A loop tryptophan stood out at the binding site on the target, the glutathione peroxidase homolog BsaA from Staphylococcus epidermidis. Against it lay a 76-residue helical minibinder. All structures and binding effects described here came from prediction, not measurement.

Target sequence: MSIYDIAVENYDGSTYLLKRYKGKVLIIVNTATNCTLNDQFNKLEMLYKKYHKYGLEILSFPCNDFNNQEPGLIKDIYRVYKYKFGITFPIHAKINVNGEHEHPLYTLLKCKQPGLFGSQIKWNFTKFVVDQQGNIVKRFLPCDNPNQMEKLIRQLLK

Starting binder: SRRERHKRDAEAILRLPSEEAGREAERHAKRYGGGDDDDLSPEDRLGTAASNLFFAALDDEDDRRRARRKLERLFR

Predicted structure:
């Protein structure tokens, strides 16, 4: 299964296939606004502003799986992303990333790039980088600084 | 020393139930890691590596045992 065959749901309920991103480098990240790692929102936005015009997309997926740090309705969550954190990259509907109801996107990501002690997503702000051909090339751990991704992004974009 | 502090934090965090350990791992990560620079100091790299090991080990006693061994090597 190619990542491009996977459907995702935007914050507003509309759905699309990831194939619209063929030729782009992707960062896919599970996020939570109440997590103390939320300073990574600013760093991700800086990467987005710097590289979006060169073919970078950042796909955020609000996720409440870890310590209930993304509670509530998506419409309220979206407002926090936009107005508290100033996020301009795509924001999607809330998903699960582990377990019986995990989103098919995360089943694929975990299979292709396992973590330290297995494939499960361990916390908020786990990041996956996808190249222009849809290959999932690296998982970055929750505490990995987004600037570490910048070096890989630059390599993939040139 | 900073190494001894990290060792004490690790021992405390890895004994906690998963939910509480996750909250304390977040506090550790905020305190000792995540600088804004591209090049982290040796101390910041130690803190970041430790925090990622705490998160990796939350749900499984075998993983906690593996994390303890890795942390002992990092803190030596």
């Amino acid at each position: 299964m190619s990542i491009y065959d996977i459907a995702v749901e935007n914050y507003d309920g509309s759905t699309y296939l990831l194939k619209r991103y063929k030729g782009k480098v992707l960062i896919i990240v599970n996020t939570a606004t109440n997590c103390t790692l939320n300073d990574q929102f600013n760093k991700l936005e800086m990467l987005y502003k710097k590289y979006h015009k060169y073919g970078l997309e950042i796909l955020s997926f609000p996720c409440n799986d870890f310590n209930n740090q993304e509670p509530g309705l998506i419409k309220d969550i979206y407002r926090v992303y936009k107005y508290k954190f100033g996020i301009t990259f795509p924001i999607h509907a809330k998903i699960n990333v582990n377990g019986e109801h995990e989103h098919p996107l995360y089943t694929l990501l975990k299979c292709k790039q396992p973590g330290l002690f297995g494939s499960q997503i361990k916390w908020n702000f786990t990041k996956f980088v996808v190249d222009q051909q849809g290959n999932i090339v690296k998982r970055f751990l929750p505490c990995d600084n987004p600037n570490q991704m910048e070096k890989l992004i630059r390599q993939l974009l040139k | 020393s900073r190494r001894e502090r990290h060792k004490r934090d690790a021992e405390a965090i890895l004994r906690l139930p998963s939910e509480e350990a996750g909250r304390e791992a977040e506090r550790h990560a905020k305190r000792y890691g995540g600088g804004d620079d591209d090049d982290l100091s040796p101390e910041d790299r130690l803190g970041t590596a430790a925090s990622n090991l705490f998160f990796a080990a939350l749900d499984d006693e075998d993983d906690r045992r593996r994390a303890r061994r890795k942390l002992e090597r990092l803190f030596r």

In the starting model, binder helix 3 ran along target L116, F117, W123 and C143. Helix 2 reached target T36, helix 4 covered target F117, and an acidic loop lay near target K43. Each trial was built on and compared with the reference, the best design so far. Residues below belong to the binder unless marked as the target's.

## Trial 1: G35S/L58P

The backbone of loop residue G35 hydrogen-bonded to target N145, and L58 in helix 3 rested on target W123. Relative to the reference, G35S/L58P was likely very detrimental to binding. No reliable pose emerged. Proline may have distorted the helix, or serine restricted the loop.

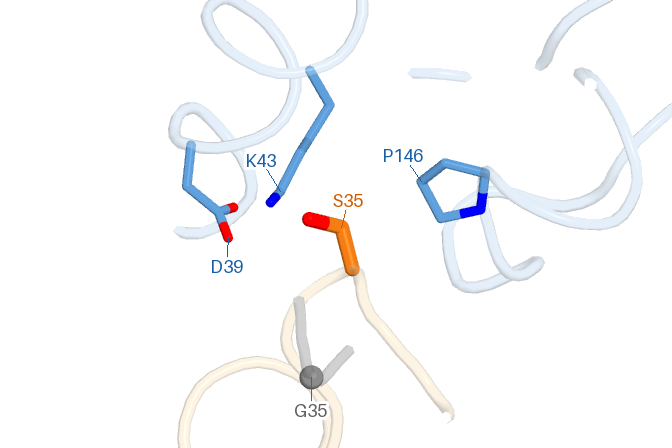
G35S near target D39, K43 and P146, with the old binder overlaid on the new pose (old side chain gray, new orange, target blue). Dashes in these pictures mark polar contacts in a single prediction; some don't hold up in repeat predictions, and the text doesn't count them.

## Trial 2: F55L/R66L

F55 in helix 3 contacted target W123 and C143, while R66 in helix 4 lay against target F117. All told, the variant was predicted to bind more weakly. L55 touched target W123 and P142, L66 stayed on target F117, and A29 reached target C143. These contacts did not explain the decline.

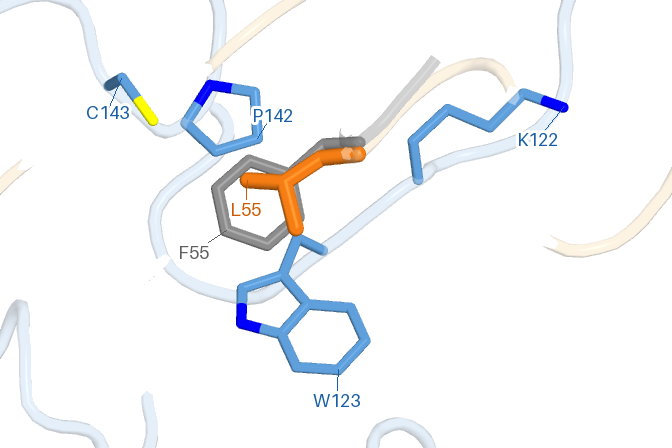
F55L with target K122, W123, P142 and C143.

## Trial 3: E26Q/R66A

E26 in helix 2 touched target C35 and hydrogen-bonded to target T36, Q69 and W123; R66 leaned on target F117. The computed effect on binding was strongly unfavorable, and the binder could not be placed with confidence. Glutamine removes the charge and replaces an acceptor with a donor, which may have broken the network, though shortening R66 could also have mattered.

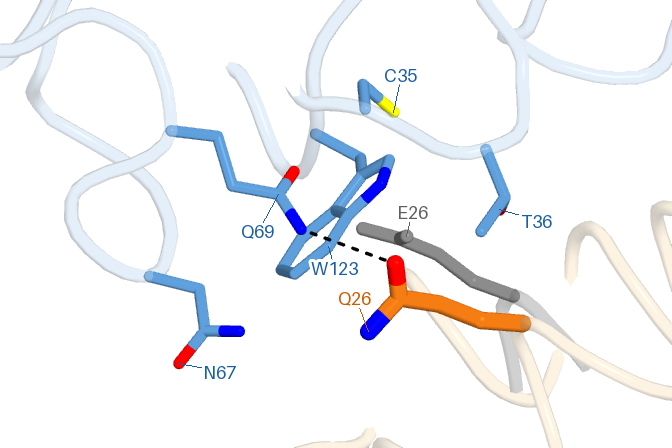
E26Q with target C35, T36, N67, Q69 and W123.

## Trial 4: F55L/D62E

F55 sat against target W123 and C143, and D62 in helix 4 had no stable target contact. Carrying F55L/D62E, the design was predicted to be a stronger binder and became the reference. L55 met target W123 and P142, and A29 again reached target C143. Leucine perhaps allowed closer seating, which would implicate R66L in trial 2, but its effect was not separated from that of D62E.

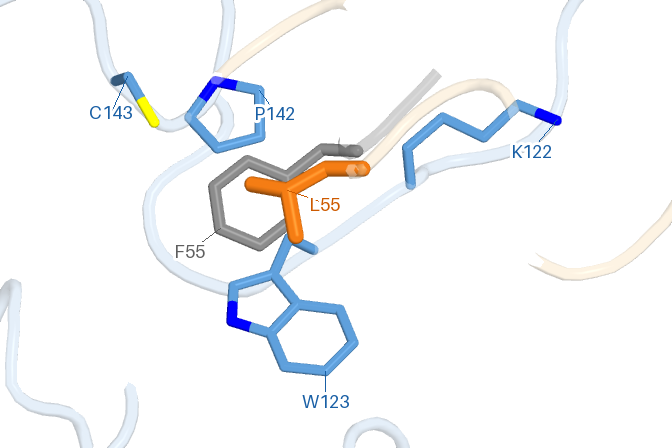
F55L among target K122, W123, P142 and C143.

## Trial 5: L58F/A67E

L58 touched target W123, and A67 in helix 4 touched target F117. The pair was predicted to be highly detrimental to binding. The pose was uncertain, but a charge beside one aromatic ring and extra bulk beside the other were both plausible causes.

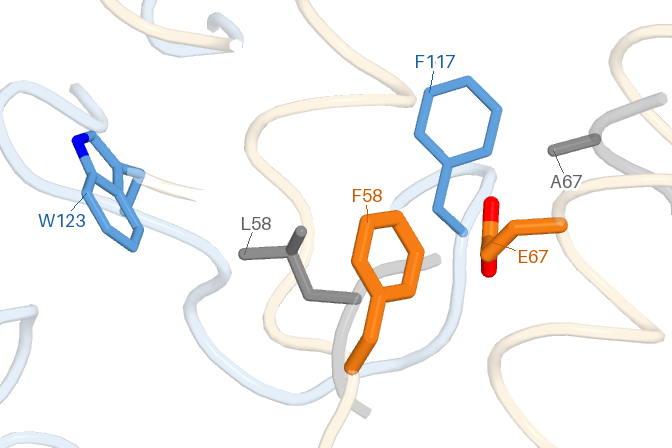
L58F/A67E with target F117 and W123.

## Trial 6: H6I

H6 in helix 1 made no lasting target contact. Overall, the modelled H6I variant bound about as well as the reference, which was retained. I6 also stayed off the target, probably explaining the indifference despite new contacts elsewhere, including a salt bridge from D36 to target K43.

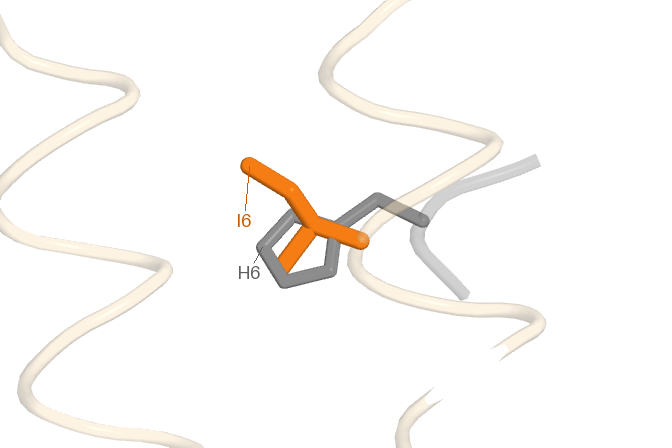
H6I, with no target residue near enough to draw.

## Trial 7: E19Y/R23V

E19 and R23, both in helix 2, only grazed target N67. The predicted effect on binding was unfavorable. Both replacements remained marginal there, V23 also brushed target W123, and D38 gained a salt bridge to target K151. The contacts offered no clear cause; valine's low helix propensity was one possibility.

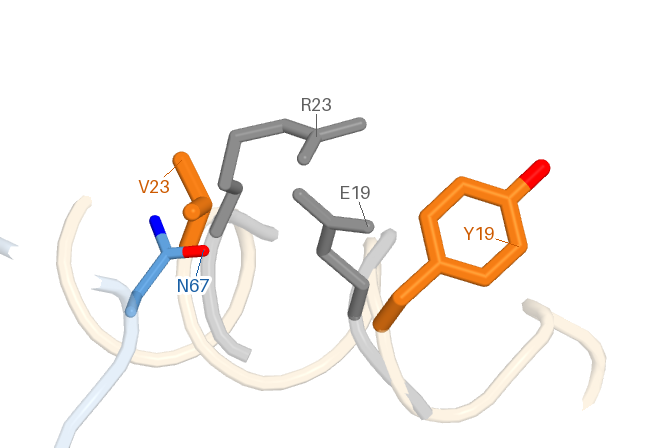
E19Y/R23V with target N67.

## Trial 8: L40T/R66L

Loop residue L40 skimmed target Q148, and R66 contacted target F117. With L40T/R66L, the design was probably a weaker binder than the reference. T40 lost its contact, while L66 kept its own. Both variants containing R66L had now fallen behind, suggesting, without isolating it, that arginine suited this position better.

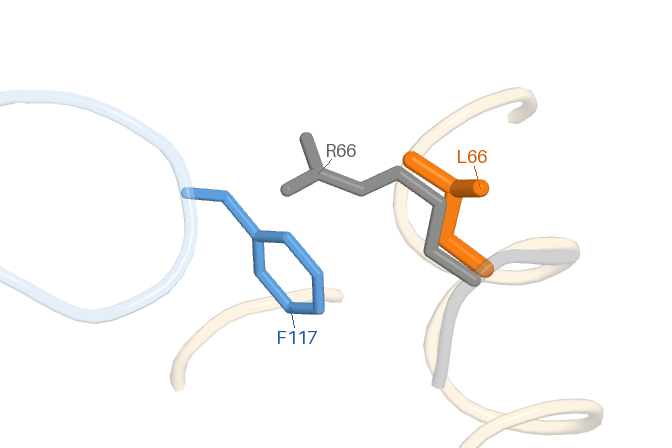
R66L with target F117.

## Trial 9: T48S

T48 in helix 3 pressed against target C143. T48S was predicted to be severely detrimental to binding. S48 hydrogen-bonded to the backbone of target C143 instead, and G35 gained backbone hydrogen bonds to target C143 and Q148. This single mutation suggested that the threonine methyl supplied packing that polar contacts could not replace.

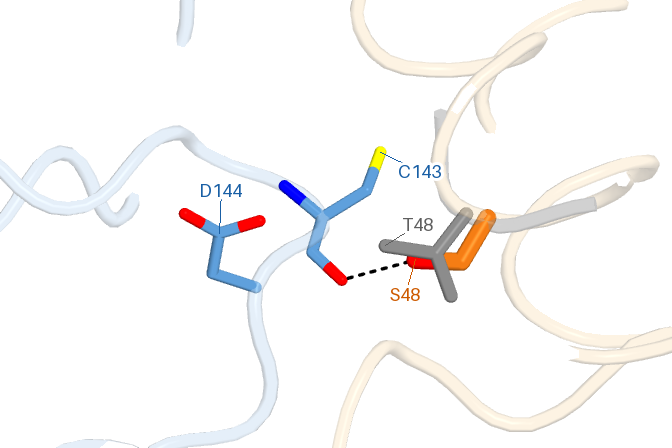
T48S with target C143 and D144.

## Trial 10: L55T

L55 nestled against target W123 and P142. All told, L55T was expected to bind far more weakly. T55 kept target W123 but lost target P142, and the binder loop formed new backbone hydrogen bonds. Threonine was probably too short and polar for this hydrophobic patch.

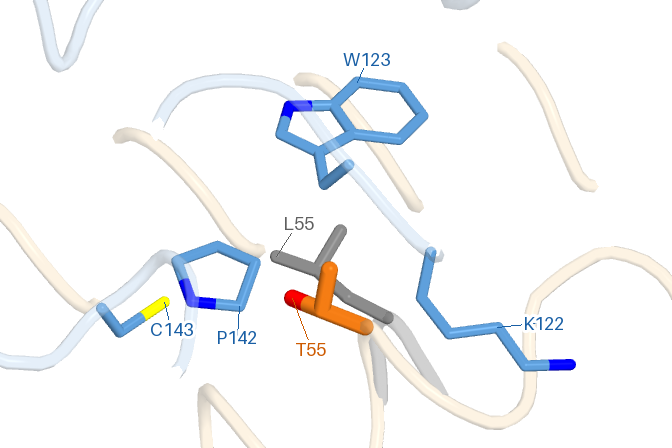
L55T with target K122, W123, P142 and C143.

## Trial 11: G34A/K70V

G34 in the loop had no persistent contact, while K70 in helix 4 lay on target F117. The computed effect on binding was essentially null, and the reference stood. Neither new residue engaged the target. A67 left target F117 and A56 lost its hydrogen bond to target K122, but salt bridges from D36 to target K43 and from D38 to target R154 may have compensated.

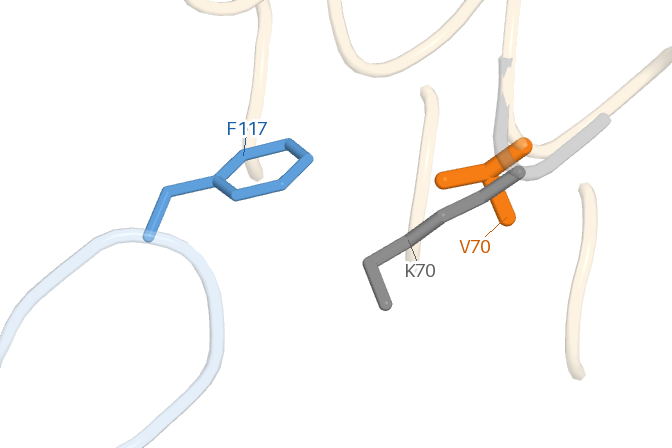
K70V with target F117.

## Trial 12: L40I/A56W

L40 lightly touched target Q148. A56 in helix 3 fitted against target L116, F117 and K122, its backbone hydrogen-bonding to the last. Carrying L40I/A56W, the design was predicted to be a much weaker binder. No dependable pose was found. Tryptophan crowding an alanine-sized space seemed a likelier cause than the conservative loop change.

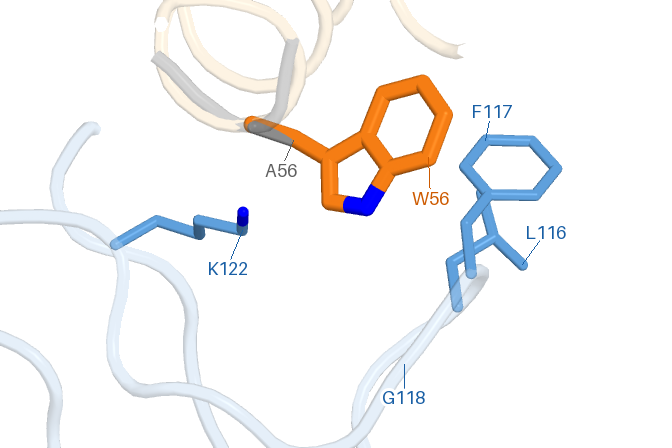
A56W with target L116, F117, G118 and K122.

## Trial 13: S51W/D63F

S51 in helix 3 contacted target C143, and D63 in helix 4 contacted target F117. Relative to the reference, the pair was likely very harmful to binding. The binder's placement was unresolved. Either aromatic side chain could have been too large for the space it inherited.

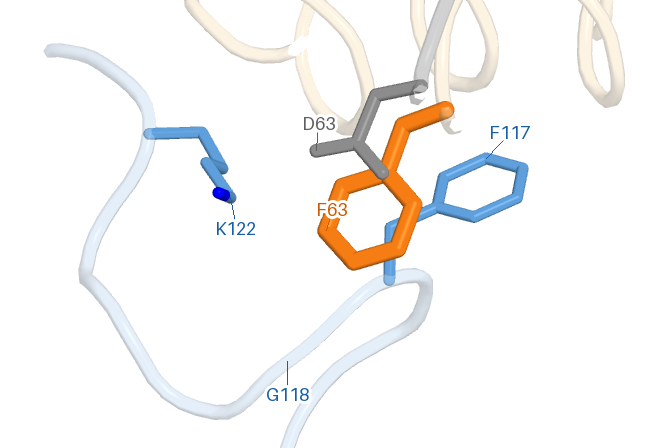
D63F with target F117, G118 and K122.

## Trial 14: G22Y/D63W

G22 in helix 2 just reached target W123, and D63 bordered target F117. On balance, the modelled variant bound far more weakly. Y22 lay against target N67 and W123, and W63 against target F117 and K122, but E26 lost its packing with target C35 and its hydrogen bonds to target T36. The added bulk apparently displaced a more valuable polar anchor.

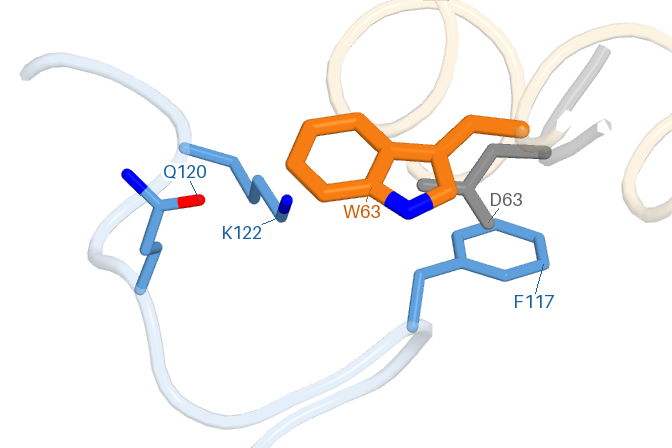
D63W with target F117, Q120 and K122.

## Trial 15: G34Q/D59Q

Neither G34 nor D59, both in loops, had a consistent target contact. The predicted effect on binding was favorable, and the variant became the reference. The Q34 backbone hydrogen-bonded to target K43. Q59 lay along target K122 and hydrogen-bonded to its backbone, while A56 lost its bond to that residue. Glutamine's reach and donor group may have helped at 59, though either mutation could have produced the gain.

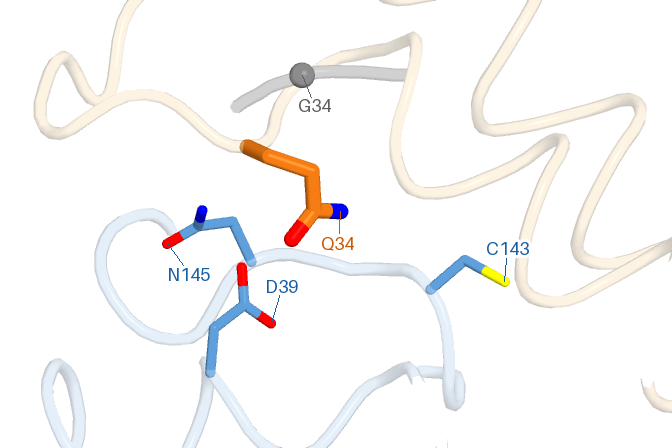
G34Q with target D39, C143 and N145.

## Trial 16: L40D/Q59F

L40 grazed target Q148, and Q59 engaged target K122. With L40D/Q59F, predicted binding was little different, so the reference was kept. D40 had no stable contact, F59 moved onto target W123, and A56 regained its hydrogen bond to target K122. The exchanges may have roughly cancelled.

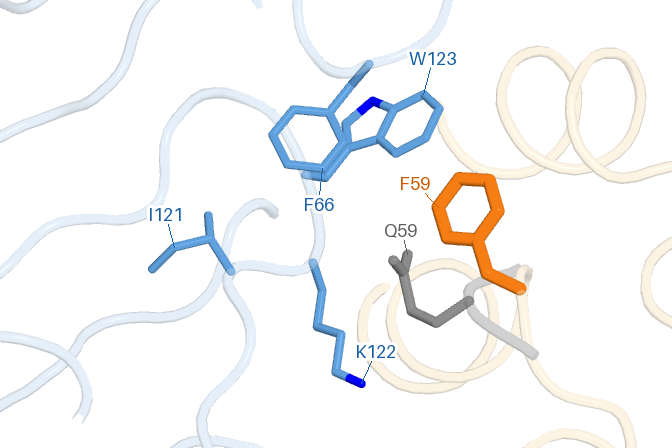
Q59F with target F66, I121, K122 and W123.

## Trial 17: D38E

Loop residue D38 made only glancing contact with target N147 and Q148. D38E was predicted to be slightly beneficial for binding and was carried forward. E38 formed a salt bridge with target R154 but also lay against the negatively charged target E150. Repulsion there probably offset part of the benefit of the longer reach.

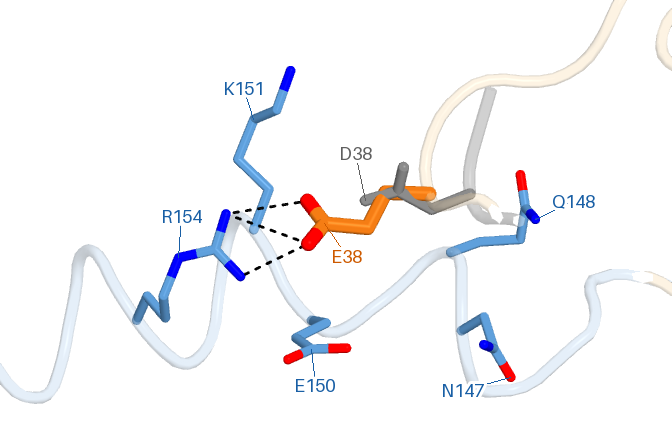
D38E with target N147, Q148, E150, K151 and R154.

## Trial 18: N52S/D63I

N52 in helix 3 touched target L141 and C143 and hydrogen-bonded to target D144 and the backbone of target C143. D63 adjoined target F117. All told, the variant was expected to bind much more weakly, and no trustworthy pose resulted. Serine may have been too short to preserve the amide's bonds, though D63I could have contributed.

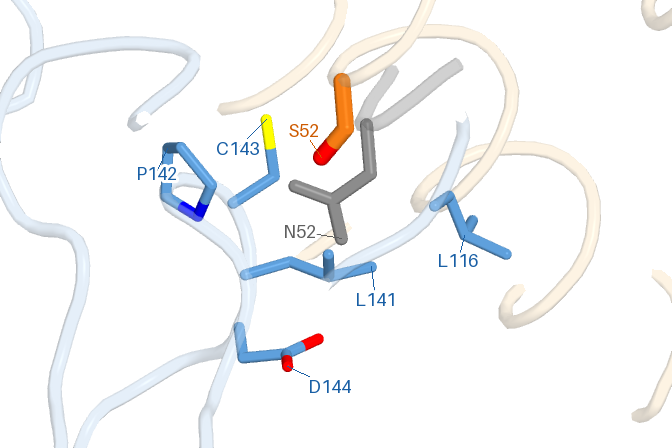
N52S with target L116, L141, P142, C143 and D144.

## Final design

The best design was the reference from trial 17, carrying G34Q/D38E/F55L/D59Q/D62E. It was predicted to bind far better than the start, with a confidently modelled interface.

Final binder: SRRERHKRDAEAILRLPSEEAGREAERHAKRYGQGDDEDLSPEDRLGTAASNLFLAALQDEEDRRRARRKLERLFR

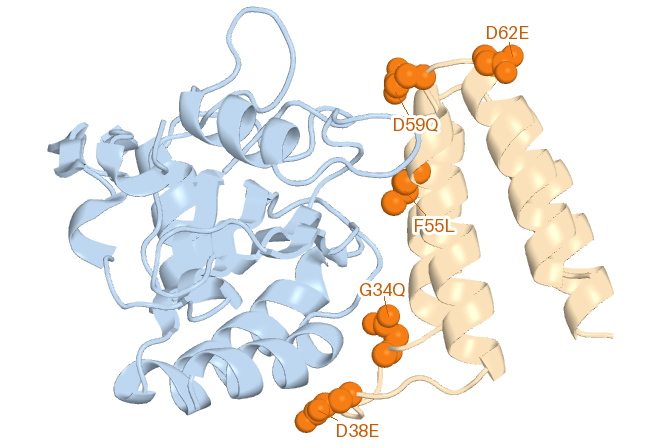
The final complex, with the target pale blue, the binder pale orange and side chains that differ from the start as orange spheres.

## What the predictions favored

Helix 3 carried the core of the interface. The predictions favored threonine over serine at 48, against target C143, and leucine over threonine at 55, against target W123 and P142. The best designs also kept small residues at 51 and 56, asparagine at 52 for target C143 and D144, leucine at 58, and, in helix 2, glutamate at 26 for target T36, Q69 and W123. Those preferences rested on paired mutations and were less certain.

Around target F117, the favored designs retained D63, R66 and A67, whereas K70 appeared replaceable. The loops allowed more variation: glutamate at 38 helped slightly, and glutamines at 34 and 59 helped together, although their contacts did not persist in the final model.

The changes to avoid, judging by the predictions, were large aromatics at 22, 51, 56 or 63, proline or extra bulk at 58, charge at 67, and trimmed side chains in the core. New contacts did not rescue designs that lost core packing or disturbed the E26 network.